# Reshaping a nanobody against a PemK/MazF family toxin

The target was a type II toxin-antitoxin system PemK/MazF family toxin from Gordonia, possibly a single domain of it, and the binder was a 112-residue nanobody. Every structure and outcome here was computed, and nothing was measured.

Target sequence: MFEWDLWPDRRTLRLCEPPRAVVVDMSVLDPTAGRPVGFAPSQVSLRVRAFGVRVEREMPARLVAWLQLCDGQWRALCELPIQSVNGVSRATVTLWVPPEAMRLPADSRTMP

Starting nanobody: EVQLVESGGGLVQAGGSLRLSCVASGIFRTPSVAAWYRQPPGNERDWVATITNHIFWMADSVKGRFTVSRDNAKNTLYLQMNSLEPEDTATYYCWDLPVWIWGQGTLVTVSS

In silico complex, binder last:
Amino acid sequence: MFEWDLWPDRRTLRLCEPPRAVVVDMSVLDPTAGRPVGFAPSQVSLRVRAFGVRVEREMPARLVAWLQLCDGQWRALCELPIQSVNGVSRATVTLWVPPEAMRLPADSRTMP
Amino acid sequence: EVQLVESGGGLVQAGGSLRLSCVASGIFRTPSVAAWYRQPPGNERDWVATITNHIFWMADSVKGRFTVSRDNAKNTLYLQMNSLEPEDTATYYCWDLPVWIWGQGTLVTVSS
């Protein structure tokens, strides 16, 4: 839960109300993101391959805010659903994502 | 209300160049974080470029042919498009990502 009342300066915080559907290009954060599962190192057990976190090149997220860092750079605060490859484990993580990693969903809304 | 206005589109022959502009209406300042997207006829929206302050990133399909710049004195973002190809035919949109606004788009048609 975010306590935005503890951040009164709204020039360095821009809330997205309601949160926006976005896509994160995970390869910007990790160059290996989205590699096919079959390229896992030979020493990776079948259990880890099945229960480990599924990472795709592009992952859906919810944009909840923009934050300005003290060097003037901006970060997109995103809530990112994750799950294991086999789907039995799920969580939502919060990341602040550089602007170049954020994409609009392909079919979210046609421009007027 | 704040709006972005794209201009500079038109009909151009393959190999030609165009410069698109994105101007905020009123006393709005150039976006701190902006993106150019394009929507080819009958297709989904594609990311073209993202620009922050002094750094920009380009999609691989346009790298080396397109550049992005800003002129803060004119409150304008530019997309310089060189060596245009028929596949670049699309409506081009400028987005201000933290404010979550976009323009009506400007049509670029590249003929053979």

Residues are numbered sequentially along each chain, not by an antibody scheme. In the starting model, the nanobody's CDR3 lay against the target's Trp66, with its own Trp100 reaching the target's Arg20, Val22, Leu63 and Leu104. CDR1 touched the target's Trp74 and Pro99, and CDR2 covered the helical Pro99 and Glu100. Framework residues held the target's C-terminal loop, including Leu104 and Met111.

## 1. P98Y + V99P

These two CDR3 changes greatly reduced predicted binding relative to the start. The binder's Pro98 had rested on the target's Trp66, while Val99 only grazed the target's Arg14. The variant had no reliable pose to inspect, but moving a proline and adding a bulky ring may have reshaped the loop.

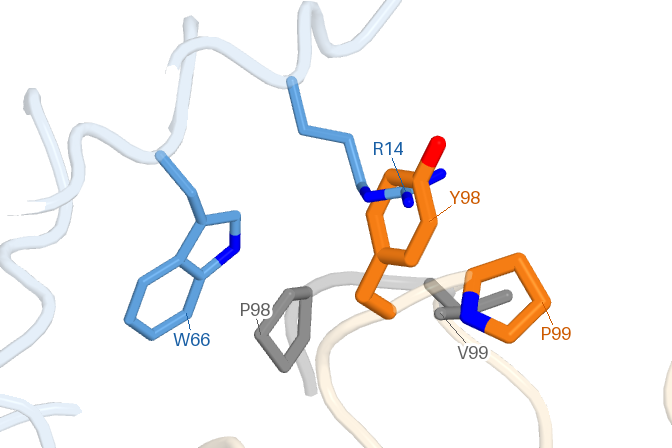
P98Y + V99P laid onto the earlier pose near the target's Arg14 and Trp66, with old side chains gray, new ones orange and target residues blue. In every panel, a dashed line is a polar contact in that particular model; the discussion ignores those that don't recur across predictions.

## 2. V33A + T50S + W57Y

With three side chains trimmed in CDR1 and CDR2, predicted binding was far weaker. Val33 had touched the target's Trp74 and Pro99, Thr50 its Pro99 and Glu100, and Trp57 its Glu100. The variant could not be placed with confidence, perhaps because too much packing around that helix went at once.

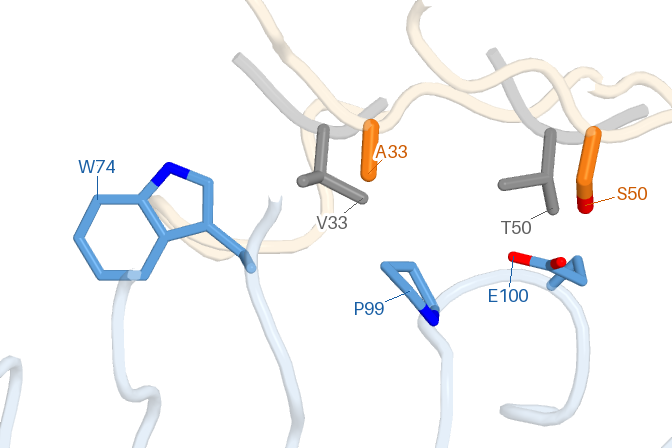
V33A and T50S beside the target's Trp74, Pro99 and Glu100.

## 3. F28T + V33A + N53G

This combination left predicted binding essentially unchanged, and the start remained the running best. The binder's Phe28 and Asn53 had made little or no contact, and their replacements made no steady ones. Ala33 kept the target's Pro99 but let go of its Trp74, which gained a hydrogen bond from the binder's Ser32 and packing from Pro98. Those gains may have offset the loss.

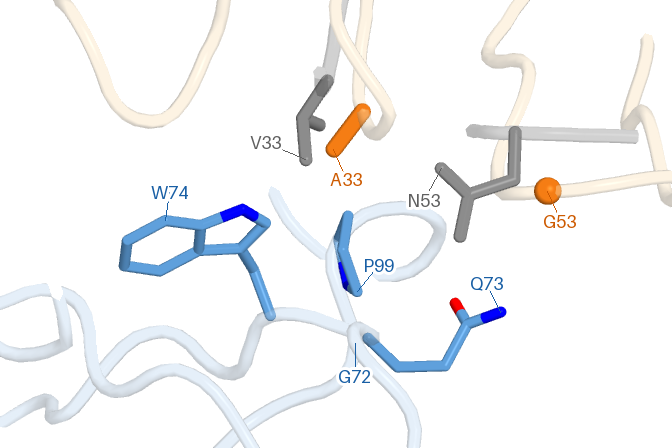
V33A and N53G near the target's Gly72, Gln73, Trp74 and Pro99.

## 4. T50S + N53S + L97F

The variant came out far behind in the prediction, with no dependable pose. In CDR3, Leu97 had made a backbone hydrogen bond to the target's Trp66 and packed against Trp66 and Met102. A rigid ring may fit poorly there, although the variant also removed a methyl group from the binder's Thr50 and shortened the peripheral Asn53.

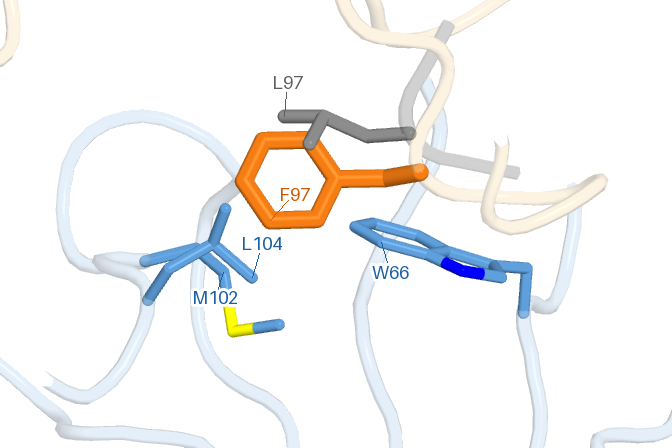
L97F among the target's Trp66, Met102 and Leu104.

## 5. T52V + P98R

Pairing these changes was computed to be strongly unfavorable. CDR2's Thr52, which had touched the target's Pro99, lost its hydroxyl, and a long, positive side chain replaced the proline beside the target's Trp66. Repulsion from the target's nearby Arg14 is plausible, but without a trustworthy pose that remains a guess.

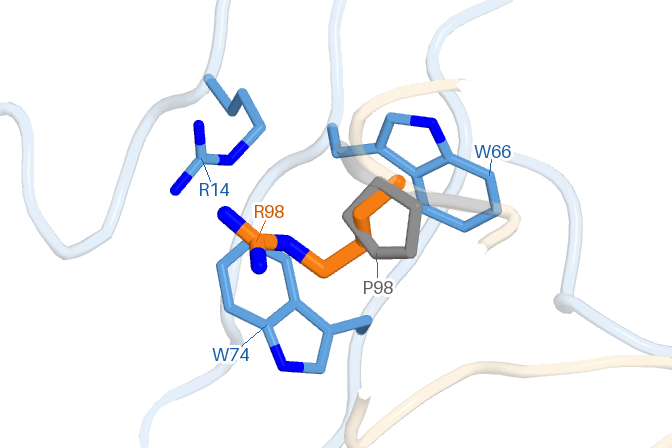
P98R laid onto the earlier pose, with the target's Arg14, Trp66 and Trp74.

## 6. V33A + T52S + L97M

Predicted binding improved, and this variant became the running best. Ala33 and Ser52 kept their predecessors' contacts with less bulk. Met97 retained the backbone hydrogen bond and packing with the target's Trp66, and touched its Pro99 instead of Met102. Elsewhere, the binder's Ser32 hydrogen-bonded to the target's Trp74, while Trp57 reached the target's Val28 and Trp95 its Met102.

Smaller side chains and a flexible methionine may have let the surfaces settle together. V33A had already appeared in a neutral and a much poorer variant, so it cannot take the credit alone.

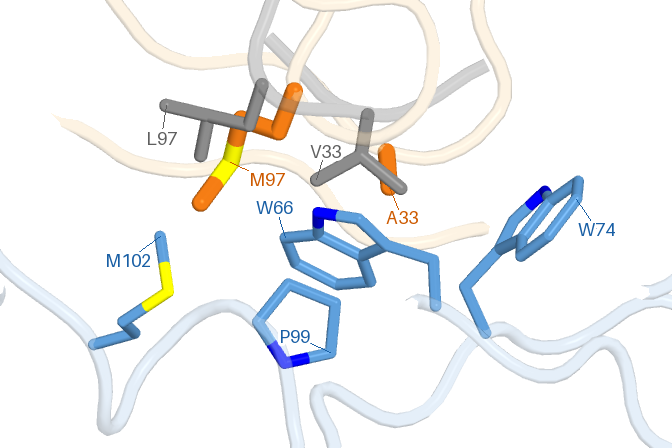
L97M and V33A against the target's Trp66, Trp74, Pro99 and Met102.

## 7. S52F + W100M

Predicted binding fell far below that of the new running best. The binder's small Ser52 had sat against the target's Pro99, where a phenylalanine might not fit. Its Trp100 had spanned the target's Arg20, Leu63 and Leu104, and methionine offers less surface. No convincing pose emerged to separate the two effects.

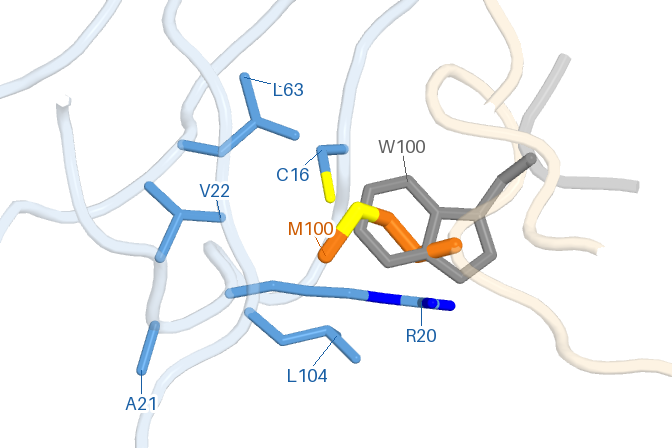
W100M with the target's Cys16, Arg20, Ala21, Val22, Leu63 and Leu104.

## 8. S52F + W100D

This pair was also computed to be highly unfavorable, leaving the pose uncertain. Two very different replacements for the binder's Trp100 had now fared alike alongside Phe52. That cast suspicion on crowding at the target's Pro99, though both variants also gave up the tryptophan's packing.

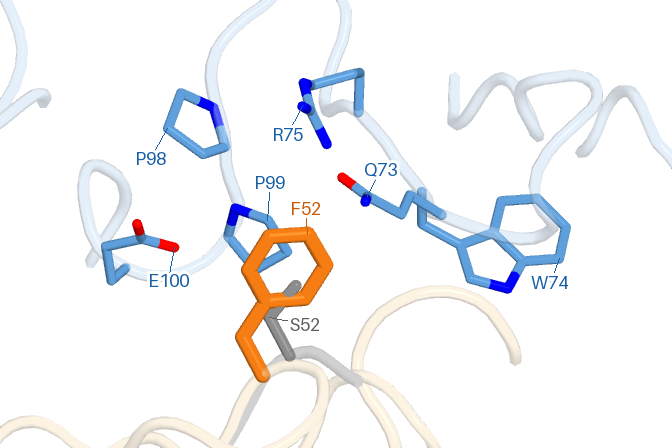
S52F near the target's Gln73, Trp74, Arg75, Pro98, Pro99 and Glu100.

## 9. W95L + M97R + P98Y

Rewriting three CDR3 positions made predicted binding much weaker. Trp95 had covered the target's Met102 and Leu104, Met97 its Trp66 and Pro99, and Pro98 its Trp66 and Trp74. The new pose was unreliable, but shrinking one hydrophobic side chain, charging another and enlarging the third could well have disrupted this nonpolar patch.

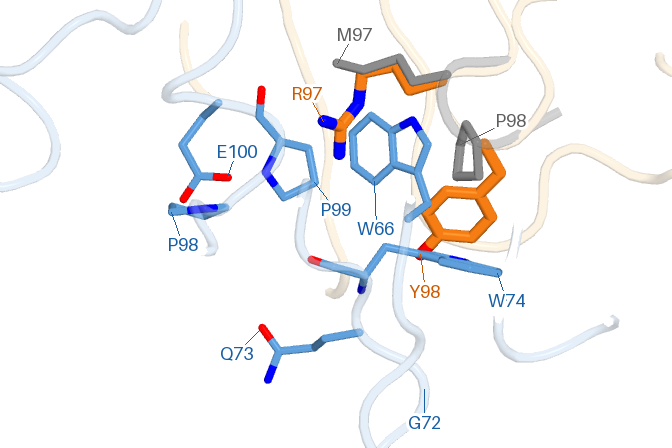
P98Y and M97R laid onto the earlier pose, near target residues including Trp66, Trp74 and Pro99.

## 10. T50G + W100Q

These changes reduced predicted binding. Glycine lost the contacts that the binder's Thr50 had made with the target's Pro99 and Glu100. Gln100 left the target's Arg20, Leu63 and Leu104 for its Cys16 and Trp66. The binder's Ala33 also slipped off the target's Trp74, and a few new contacts elsewhere apparently did not compensate.

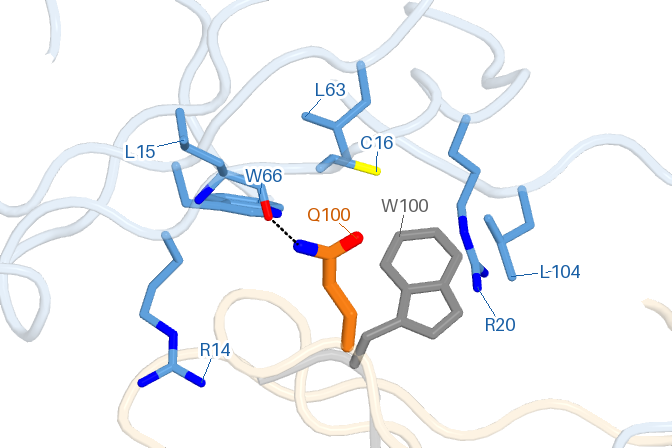
W100Q among target residues including Cys16, Arg20, Leu63, Trp66 and Leu104.

## 11. A33L + M97Y

With both side chains enlarged, the variant came out behind in the prediction. Leu33 added a contact with the target's Trp66. Tyr97 packed on the target's Trp66 and Met102 and hydrogen-bonded to the Met102 backbone, but the backbone bond to Trp66 disappeared. The binder's Thr50, Trp57 and Trp95 each lost a contact too, suggesting that the added bulk shifted the fit.

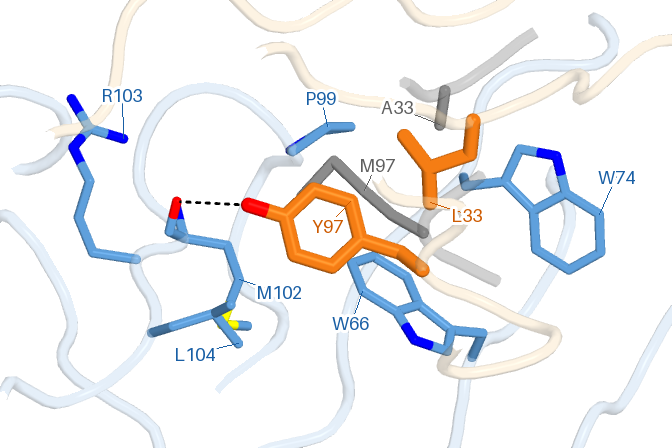
M97Y and A33L near target residues including Trp66, Trp74, Pro99 and Met102.

## 12. W57Q + P98A

Predicted binding was weaker with these two smaller residues. Trp57 had packed against the target's Val28 and Glu100, whereas glutamine merely brushed them. Ala98 kept the target's Trp66 but lost its Trp74, as did the binder's Ala33. CDR3 picked up contacts elsewhere, but neither replacement seemed to make up for what it removed.

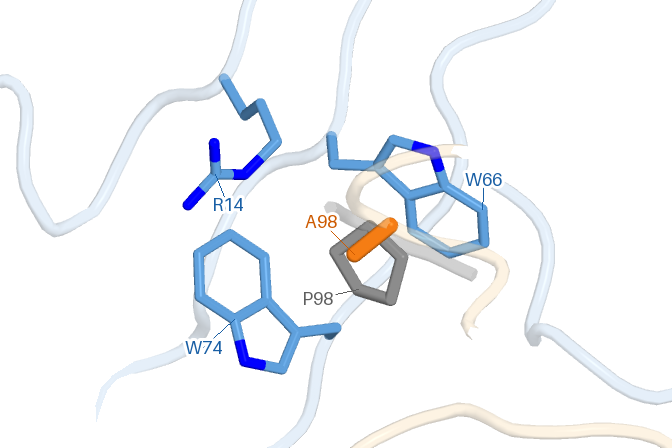
P98A beside the target's Arg14, Trp66 and Trp74.

## 13. I55S + W57N

These CDR2 changes improved predicted binding and gave a new running best. Ile55 had hardly reached the target's Glu100, but Ser55 hydrogen-bonded to it. Asn57 gave up the tryptophan's contact with the target's Val28 and formed hydrogen bonds to its Asp25 and the Glu100 backbone. The binder's Ser52 also gained a bond to Glu100.

Short hydrogen-bond donors probably suit this acidic patch better than hydrophobic groups do. Glutamine, one carbon longer, had made no such bonds at position 57, though that variant lacked Ser55.

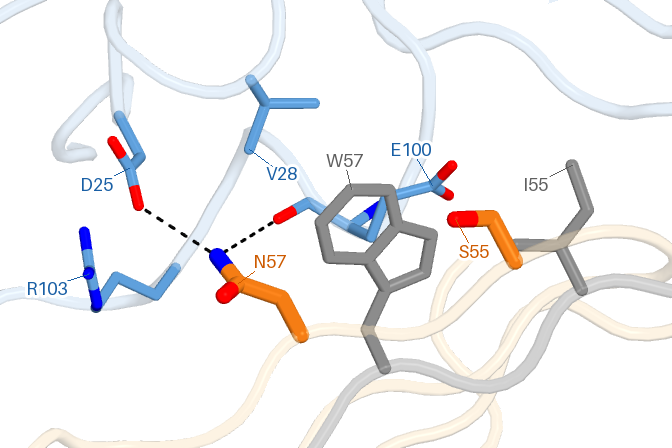
W57N and I55S with the target's Asp25, Val28, Glu100 and Arg103.

## 14. H54R + W100F

Predicted binding stayed about level, so neither change was carried forward. In CDR2, Arg54 kept the histidine's contact with the target's Gln73 and added a salt bridge to its Asp71. Phe100 still touched the target's Arg20 but no longer its Leu63 or Leu104. A gain and a loss may have cancelled, or neither mattered much.

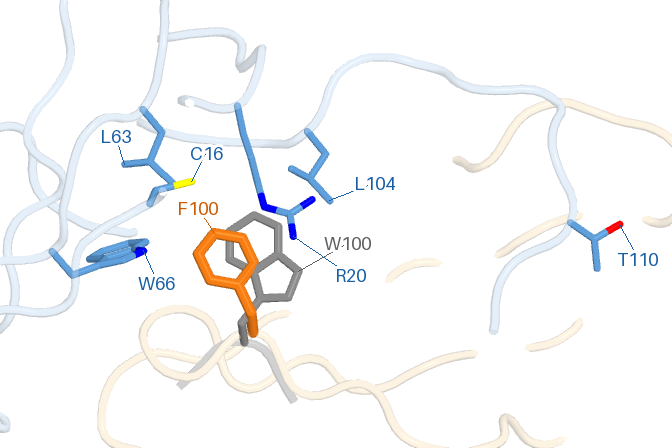
W100F near target residues including Arg20, Leu63 and Leu104.

## 15. P98I + W100D

This CDR3 pair came out ahead in the prediction and became the running best. Ile98 kept the packing on the target's Trp66 and Trp74 and added a backbone hydrogen bond to its Arg14. Asp100 traded the tryptophan's broad packing for a salt bridge with the target's Arg20, a charge pairing that methionine, glutamine and phenylalanine could not offer.

Either change may have driven the gain. Still, W100D was tolerated here, which points further toward Phe52 as the problem in variant 8.

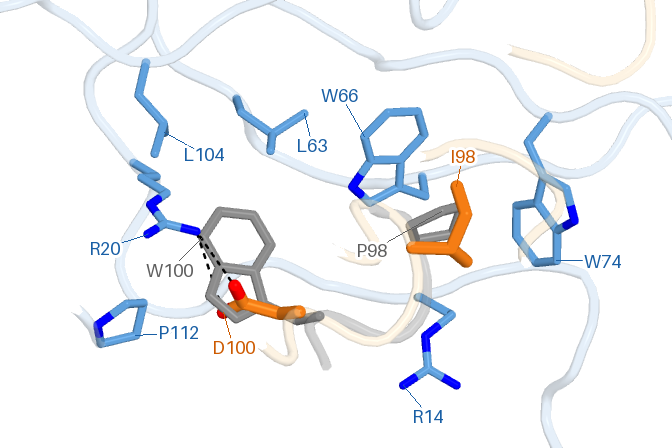
P98I and W100D among target residues including Arg14, Arg20, Trp66 and Trp74.

## 16. S52G + S55D + N57S

Altering these three CDR2 residues was computed to be unfavorable. Gly52 lost the serine's hydrogen bond to the target's Glu100, and Asp55 replaced another with a negative charge close to that glutamate. Ser57 kept the bond to the Glu100 backbone but no longer reached the target's Asp25. Lost bonds and charge repulsion probably both contributed.

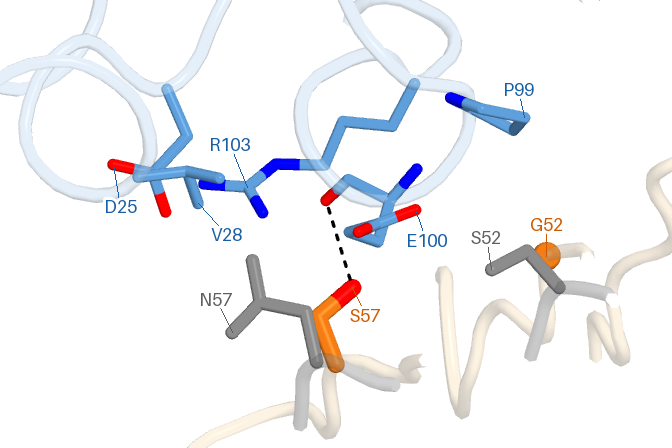
N57S and S52G near the target's Asp25, Val28, Pro99, Glu100 and Arg103.

## What the predictions favor for this target

The best design overall was variant 15, carrying V33A + T52S + I55S + W57N + L97M + P98I + W100D. Its modelled interface was confident, and its predicted binding was far stronger than the start's.

Final nanobody: EVQLVESGGGLVQAGGSLRLSCVASGIFRTPSAAAWYRQPPGNERDWVATISNHSFNMADSVKGRFTVSRDNAKNTLYLQMNSLEPEDTATYYCWDMIVDIWGQGTLVTVSS

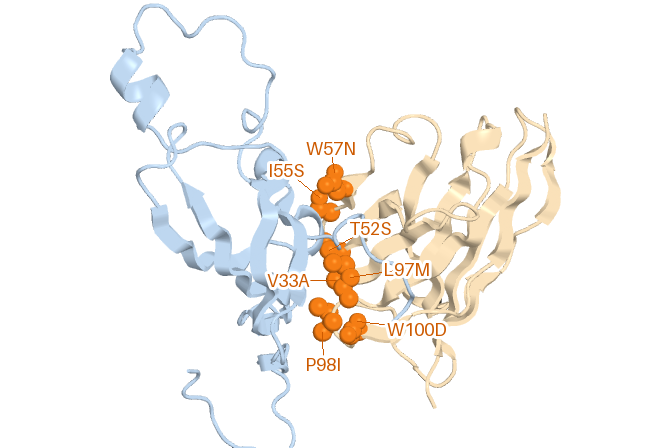
The final complex, with the target pale blue, the binder pale orange and side chains that differ from the start as orange spheres.

Because changes always came in groups, the preferences at single positions are inferences. Against the target's Trp66, Trp74, Pro99 and Met102, the predictions favor moderately sized nonpolar side chains: methionine at binder position 97 and isoleucine at 98, with a small alanine at 33. Backbone hydrogen bonds from 97 and 98 to the target's Trp66 and Arg14 secured this patch in the model.

The charged patches appear to want matched partners. The binder's Ser52, Ser55 and Asn57 supplied short hydrogen-bonding groups for the target's Glu100 and Asp25, and its Asp100 paired with the target's Arg20. The unchanged Tyr37, Arg45, Tyr93, Trp95 and Trp102 held the target's Leu104 and Met111, while framework Asp60 formed a salt bridge with the target's Arg57.

The predictions argue against aromatic rings at binder positions 52, 97 and 98, arginine at 97 or 98, trimming Thr50, and placing a negative charge beside the target's Glu100.